# A nanobody interface on bacterial ribosomal-protein-alanine acetyltransferase

The nanobody covers the exposed face of a helix in bacterial ribosomal-protein-alanine acetyltransferase, together with neighbouring loops and parts of another helix and a strand. This surface mixes charged side chains with small nonpolar patches. All structures and binding outcomes described here are computed predictions rather than measurements.

Target sequence: MHREPFDLIEGWPDNGGEGLRPGDLDRLLALLESIQPGSWSMDQLRNERSRSDGLGVWTCRGKVAVAALLGRIIVDELHILELVTAIADRRQGLAKRLLARAFMLAGRRGCSRALLELRASNHVAQRLYESVGFVVVGARPRYYGDGEAALLMTRPFDEVERGTPDGESIL

Starting nanobody (VHH): EVQLVESGGGLVQAGGSLRLSCVASGITIEDDVMAWYRQPPGNERDWVATIVVDTGLYADSVKGRFTVSRDNAKNTLYLQMNSLEPEDTATYYCWDPDEEIWGQGTLVTVSS

In silico complex, binder last:
């Protein structure tokens, strides 16, 4: 039952989070490689980090990244590009915590909802997203390179508050 | 007081091998993210390899030829370089991003 504490890292759009370090991109890349080999390069990750419309949050156990969410804010919508959790650290609520934090950050930036696309066969991810308020709103046939359809999901921000964070406010 | 000191560079013929070492003092690097960079003559520093715990990540130009590792008992980071080519000629630097420190570098020259 007992697990090591997890540190939340807010990589962009600003360094409002604790102790962002130069090695945080290396940690994130190692996580992405462990889950999705070859999907990201260091140059792509640096480019994503530099985007003014980007949003990145992840968690570490000690000096190892164990879960990450990458997204972009387009007009008033948070578009989730990646949500990954290391296999050894799954079922610890990390993905839900990242989603909750991303909704808070995007809401502060004026977003009213989140959107994502996932493989139609990814029932585990679909159930996770439904558990935090996403609903399926469409599908795109033959969306992925292997011909698999994507599900389109959206979640309105009902409880997005700028108001009263526990110790994260200007207070 | 925290230092990273590289060694093992030198002149080597194309196709040869070298092993670089980076000894850390003033810190323990056991679980740190550690990296190797190189600066070819007249160019900027380029990423070569990173080790996260026991996982090595590599630039495309060195995949399959270079291996990053560490020996926690000696507090030392290694870069094993095989099948060296003239374009691998550079000053190689060890970097600890958590401490934000660079080593002084070790020169590798690969002759054709």
């Amino acid at each position: 039952m007992h697990r090591e504490p997890f540190d939340l890292i807010e990589g962009w759009p600003d360094n409002g989070g604790e102790g962002l370090r130069p090695g945080d991109l290396d940690r994130l890349l190692a996580l992405l490689e462990s889950i999705q080999p070859g999907s990201w390069s260091m140059d792509q990750l640096r480019n994503e980090r530099s985007r003014s419309d980007g949003l990145g949050v992840w968690t570490c156990r000690g000096k190892v990244a164990v879960a990450a969410l990458l997204g972009r804010i387009i007009v008033d919508e948070l578009h989730i590009l990646e949500l990954v959790t290391a296999i050894a650290d799954r079922r610890q609520g990390l993905a839900k915590r990242l989603l909750a934090r991303a909704f808070m950050l995007a809401g502060r930036r004026g977003c009213s909802r989140a959107l994502l696309e996932l493989r139609a066969s990814n029932h585990v991810a679909q159930r996770l997203y439904e558990s935090v308020g996403f609903v399926v709103v469409g599908a795109r046939p033959r969306y992925y390179g292997d011909g698999e359809a994507a599900l389109l999901m959206t979640r309105p921000f009902d409880e997005v508050e700028r108001g009263t964070p526990d110790g994260e406010s200007i207070l | 007081e925290v230092q990273l000191v590289e060694s093992g560079g030198g002149l080597v013929q194309a196709g040869g091998s070298l092993r670089l070492s980076c000894v850390a003092s003033g810190i323990t690097i056991e679980d740190d993210v550690m990296a190797w960079y190189r600066q070819p003559p007249g160019n900027e520093r380029d990423w070569v390899a990173t080790i996260v715990v026991d996982t090595g990540l590599y630039a495309d130009s060195v995949k399959g030829r270079f291996t990053v590792s560490r020996d926690n008992a000696k507090n030392t980071l290694y870069l094993q370089m095989n099948s060296l080519e003239p374009e691998d000629t550079a000053t190689y630097y060890c970097w600890d991003p958590d401490e934000e420190i660079w080593g002084q570098g070790t020169l590798v020259t690969v002759s054709s």

Numbering is sequential along each chain and follows no antibody scheme. Each round modifies the current lead, initially the starting nanobody, and is judged against it.

## The loops around the target helix

Round 1 introduces V53→A in CDR2, which is predicted to be harmless. The valine only grazes target V64, and alanine keeps no steady contact, so there is probably little to lose by shortening it. The current lead retains V53.

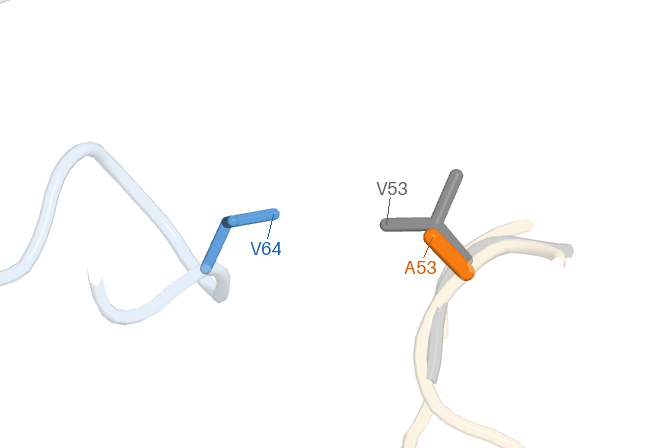
V53→A beside target V64, with the old side chain in gray, the new one in orange and the target in blue. Dashes in these pictures mark polar contacts in a single prediction; the text counts only contacts that most of the models share.

Round 2 combines V33→A in CDR1, L57→F in CDR2 and E100→S in CDR3, and predicted affinity decreases. In the current lead, V33 rests against target D26 and R27, L57 against target L29, A30 and E33, and E100 against target P22. The variant cannot be placed reliably, leaving the cause unresolved, and it is discarded.

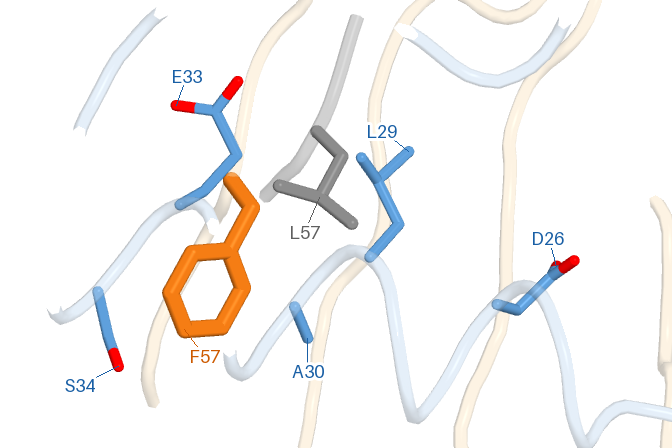
L57→F with target D26, L29, A30, E33 and S34.

In round 3, D31→Q in CDR1 with P97→L in CDR3 is predicted to be damaging. D31 only brushes target K63, whereas P97 lies against the target loop at P22 and G23. Leucine may fit that loop poorly, but there is no dependable model of the complex to confirm this. Neither substitution is kept.

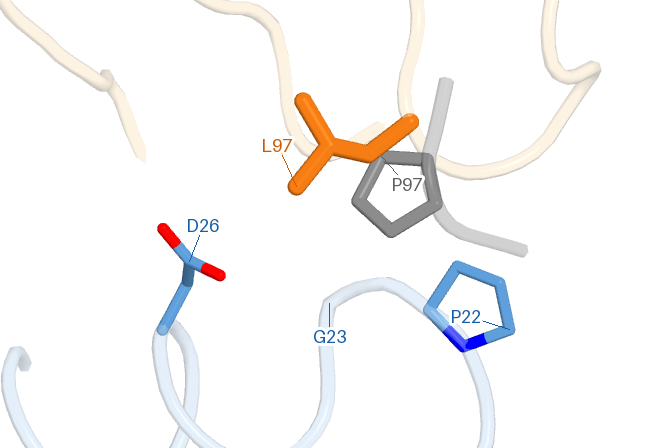
P97→L with target P22, G23 and D26.

## The surface around target D26

Round 4 makes D32→E in CDR1 with T50→I and L57→V in CDR2, and predicted affinity increases. E32 preserves the salt bridge to target K63, I50 adds target A30 to its contact with target D26, and the shorter V57 releases target L29 while keeping A30 and E33.

The nanobody also shifts: its V52 moves from target A30 to V64, and its W47 meets target E33, although binder D60 comes close to that like charge. No single substitution can be credited, and all three enter the current lead.

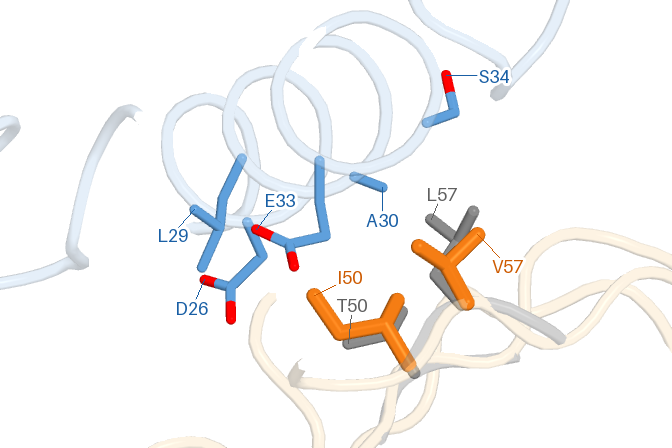
L57→V and T50→I with target D26, L29, A30, E33 and S34, the old binder superposed on the new pose.

Round 5 pairs V33→D with P97→H, a combination predicted to be severely harmful. Beforehand, V33 touches target R27 and P97 touches target G23 and D26; afterwards, no reliable binding mode emerges. Aspartate might be repelled by target D26, or histidine might crowd the loop. Both are dropped.

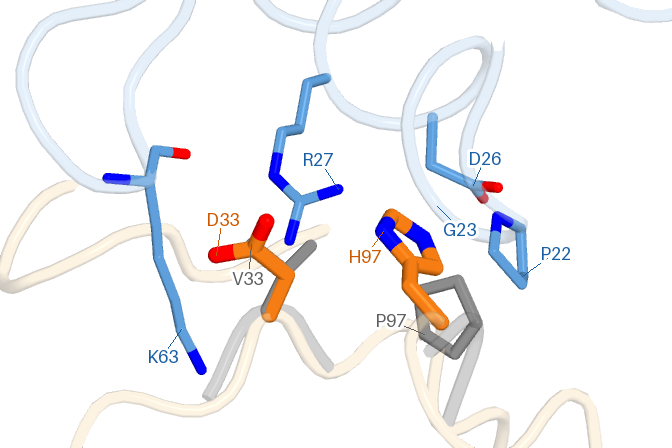
P97→H and V33→D with target P22, G23, D26, R27 and K63, the variant superposed on the earlier pose.

G56→P, the only substitution in round 6, is predicted to be helpful. Neither residue makes steady contact with the target, although binder I50 now reaches target L29. Proline restricts a backbone that glycine leaves flexible, so it may hold CDR2 in a suitable shape. P56 is carried forward.

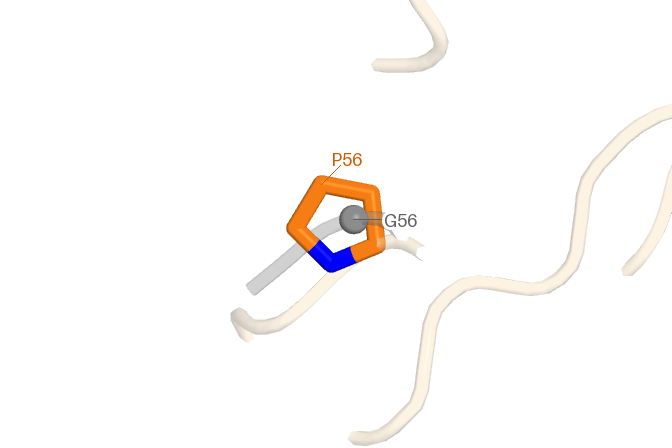
G56→P, with no target residue near enough to be drawn.

Round 7 applies I50→T and P97→A, which together are predicted to be advantageous. T50 gives up isoleucine's contact with target L29 but stays against target D26 and hydrogen-bonds to it, as a hydroxyl beside a carboxylate readily can. A97 only skims target P22 and G23, whereas proline lay against target G23 and D26.

The pose shifts again, bringing binder V33, W47 and V52 against target D26, M42 and A30, respectively. Binder Y37 loses its hydrogen bond to target D26, W47 leaves target E33, and V52 leaves target V64. Both substitutions join the current lead, their separate contributions unknown.

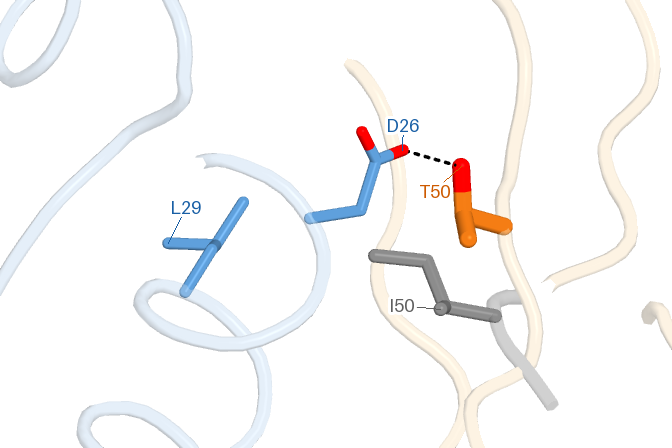
I50→T with target D26 and L29.

## The centre of the helical face

With V52→T and E100→M in round 8, predicted affinity decreases sharply. V52 had covered target D26 and A30, and E100 had leaned on target P22, but the variant's placement is uncertain. Threonine resembles valine in shape, so burying its hydroxyl may be costly, although losing the CDR3 charge could also matter. The pair is rejected.

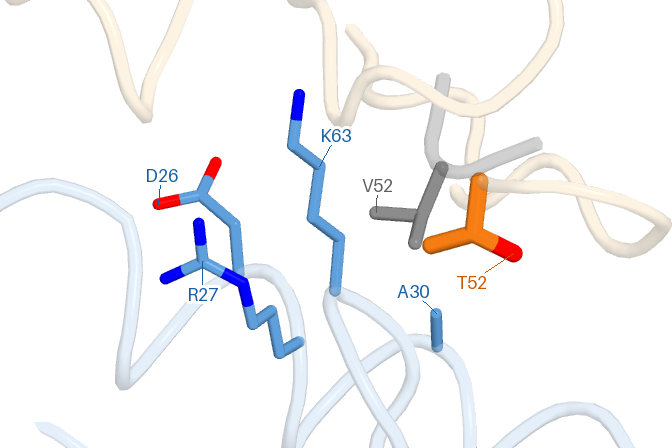
V52→T with target D26, R27, A30 and K63.

Round 9 brings T50→V and V53→L, and the pair is predicted to be harmful. Valine cannot hydrogen-bond to target D26 and only grazes it and target A30. L53 and binder V52 settle against target V64, and binder Y37 bonds to target D26. However, binder V33 leaves target D26, V52 and T55 leave target A30, and D60 nears the like charge of target E33. The added contact at the edge apparently fails to offset a looser centre, and the current lead stands.

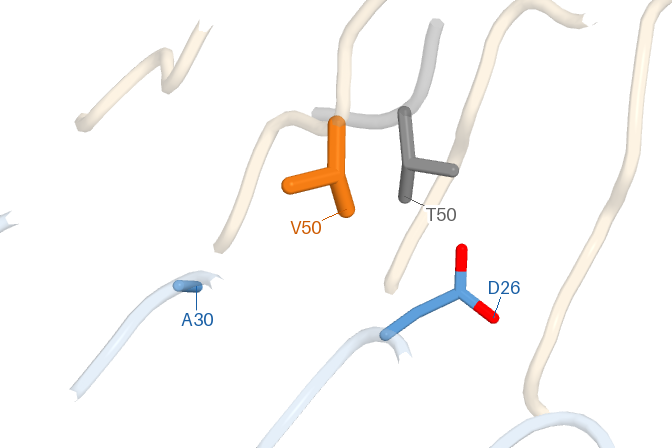
T50→V with target D26 and A30.

In round 10, V33→Y alone is predicted to be highly damaging. Valine nestles against target D26 and R27, whereas the tyrosine variant yields no credible complex. The site probably lacks room for an aromatic ring, and V33 stays.

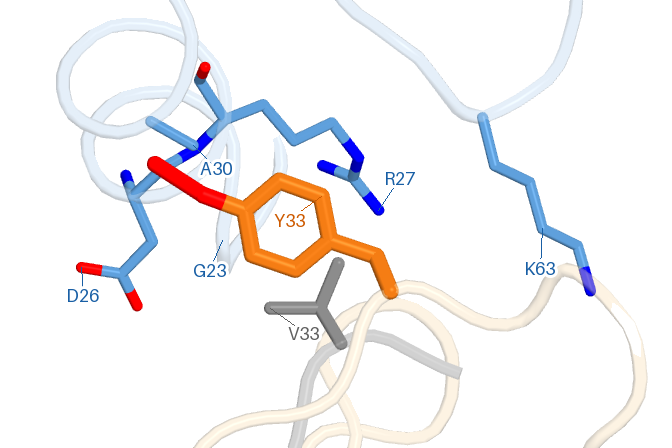
V33→Y with target G23, D26, R27, A30 and K63.

## The helix near target E33 and the flanking loops

Round 11 combines E32→D with T55→F in CDR2, and predicted affinity increases. The shorter acid still pairs with target K63. Where T55 met only target A30, phenylalanine extends over target A30, E33 and S34, and binder A97 also settles onto target P22. Broader coverage of the helix is a plausible reason, though the substitutions are not separated. Both pass into the current lead.

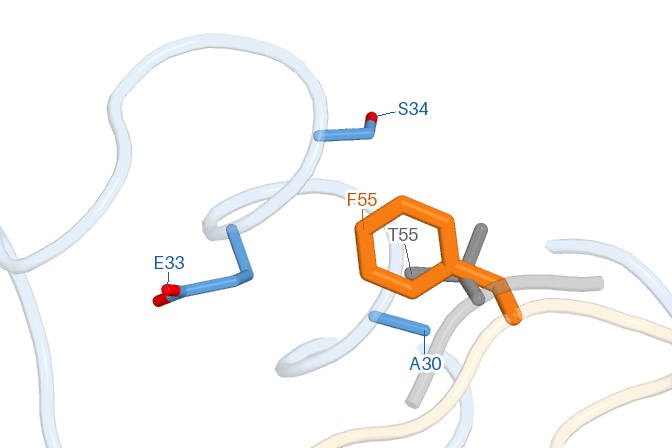
T55→F with target A30, E33 and S34.

F55→T with A97→P, in round 12, is predicted to be damaging. Threonine keeps only a glancing contact with target A30. Proline adds target G23 and binder V53 meets target V64, but binder W95 leaves target P22 and binder D98 loses its salt bridge to target K63. Either loop could be responsible, and neither change is retained.

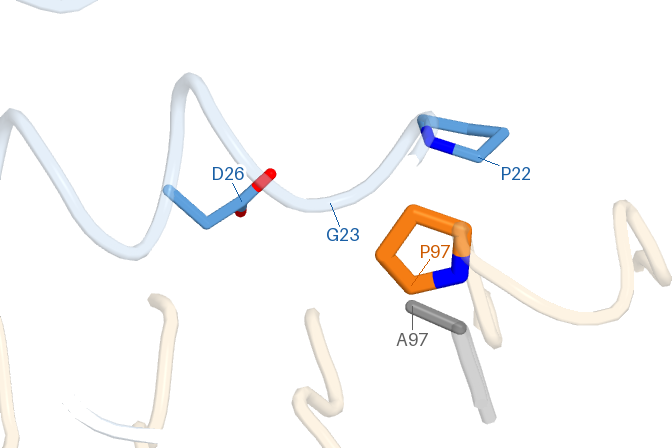
A97→P with target P22, G23 and D26.

Round 13 makes F55→V alone, which is predicted to be tolerated. Valine holds target A30 but not E33 or S34, while binder V52 loses target D26 and R27 and binder V57 loses target A30. These losses do not explain the neutral result; perhaps nonpolar cover of target A30 is enough at position 55. The current lead keeps F55.

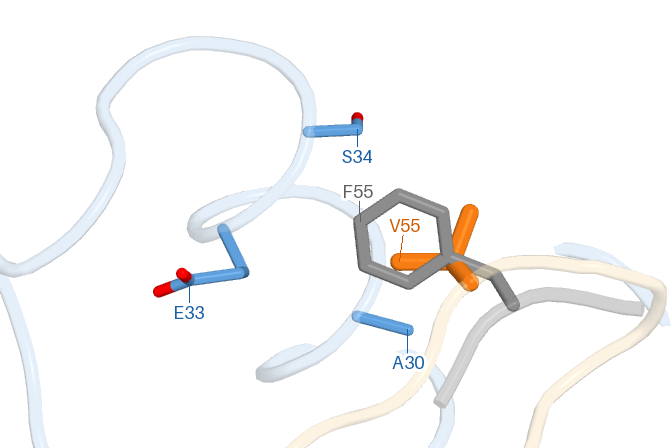
F55→V with target A30, E33 and S34.

Round 14 introduces D32→E, V52→I and F55→W, and predicted affinity decreases greatly. Each enlarges a contacting side chain: D32 pairs with target K63, V52 fits against target D26, R27 and A30, and F55 lies further along the helix. No trustworthy pose results. Since earlier leads accommodated E32, crowding in CDR2 seems the likelier cause. The set is discarded.

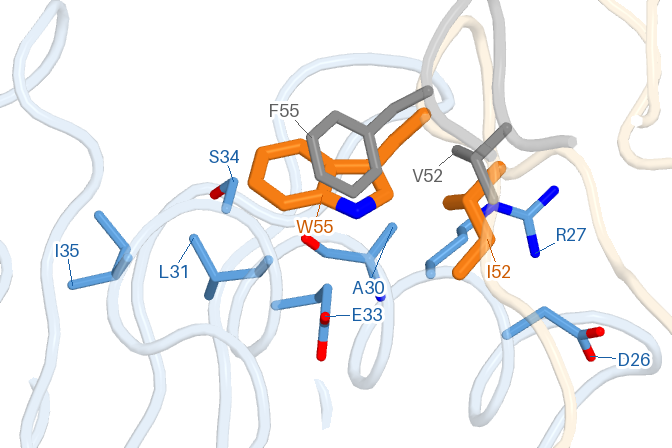
V52→I and F55→W with target D26, R27, A30, E33 and S34, the variant superposed on the earlier pose.

In round 15, D32→K, F55→L and V57→L are together predicted to be very harmful. K32 forfeits the salt bridge to target K63, L55 retains only target A30, and binder A97 slips from target P22. L57 touches target L29, A30 and E33, just as valine did. Because a smaller residue at position 55 is tolerated in round 13, the charge reversal is the leading suspect. None is adopted.

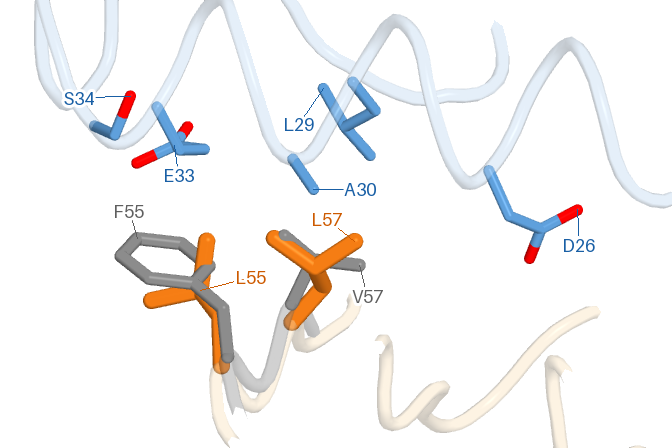
V57→L and F55→L with target D26, L29, A30, E33 and S34.

Round 16 pairs F55→K with V57→Y, and predicted affinity decreases steeply. The original side chains together cover target L29, A30, E33 and S34, while the variant has no well-defined position. Lysine may suit the nonpolar patch poorly despite the nearby acid, or tyrosine may be too large. The current lead is unchanged.

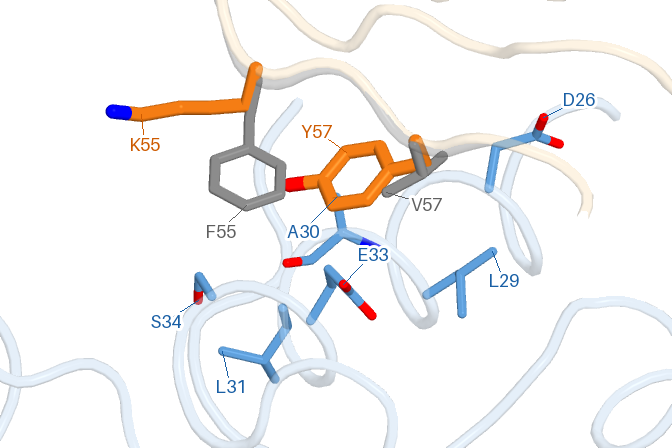
V57→Y and F55→K with target L29, A30, E33 and S34, the variant superposed on the earlier pose.

V52→I with A97→P, in round 17, is predicted to be strongly damaging. I52 keeps target R27 and A30 but loses target D26. Proline adds target G23, and the salt bridge from binder D98 to target K63 disappears, as in round 12. The larger penalty here hints that isoleucine contributes, although it is never tested alone. Both are rejected.

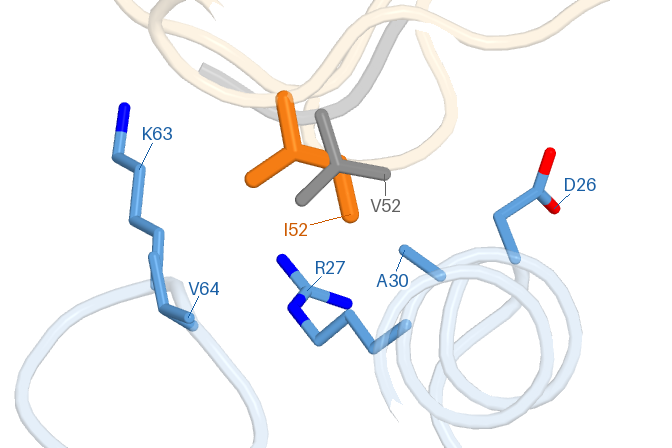
V52→I with target D26, R27, A30, K63 and V64.

## The interface as a whole

The best design is the lead from round 11, which differs from the start by T55→F, G56→P, L57→V and P97→A. It is predicted to bind far better than the starting nanobody, and its interface is modelled with confidence.

Final sequence: EVQLVESGGGLVQAGGSLRLSCVASGITIEDDVMAWYRQPPGNERDWVATIVVDFPVYADSVKGRFTVSRDNAKNTLYLQMNSLEPEDTATYYCWDADEEIWGQGTLVTVSS

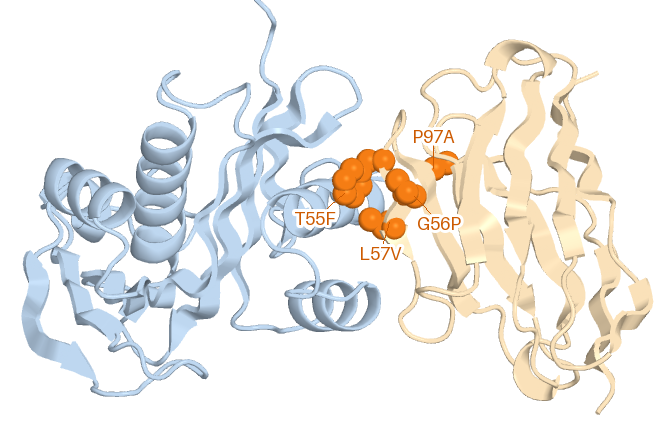
The final complex, with the target in pale blue, the binder in pale orange and side chains that differ from the start as orange spheres.

The predictions favor compact side chains at the centre of the interface: binder V33 and V52 over the patch formed by target D26, R27 and A30, with T50 offering a hydroxyl to target D26. Further along the helix they favor nonpolar cover, from phenylalanine or valine at binder position 55 and valine at 57, with P56 between them probably shaping the loop. Framework W47 covers target L29 and M42.

Complementary charges surround this centre. Binder D32 pairs with target K63, binder D98 with target R27 and K63, and the binder's own K63 with target E33. In CDR3, a small A97 joins W95 and E100 against target P22.

The clearest thing to avoid is a bulky ring at binder position 33. On the weaker evidence of combined substitutions, the predictions also disfavor a positive charge at 32 or 55, an acid at 33, a larger or polar residue at 52, an aromatic at 57, and residues larger than alanine at 97.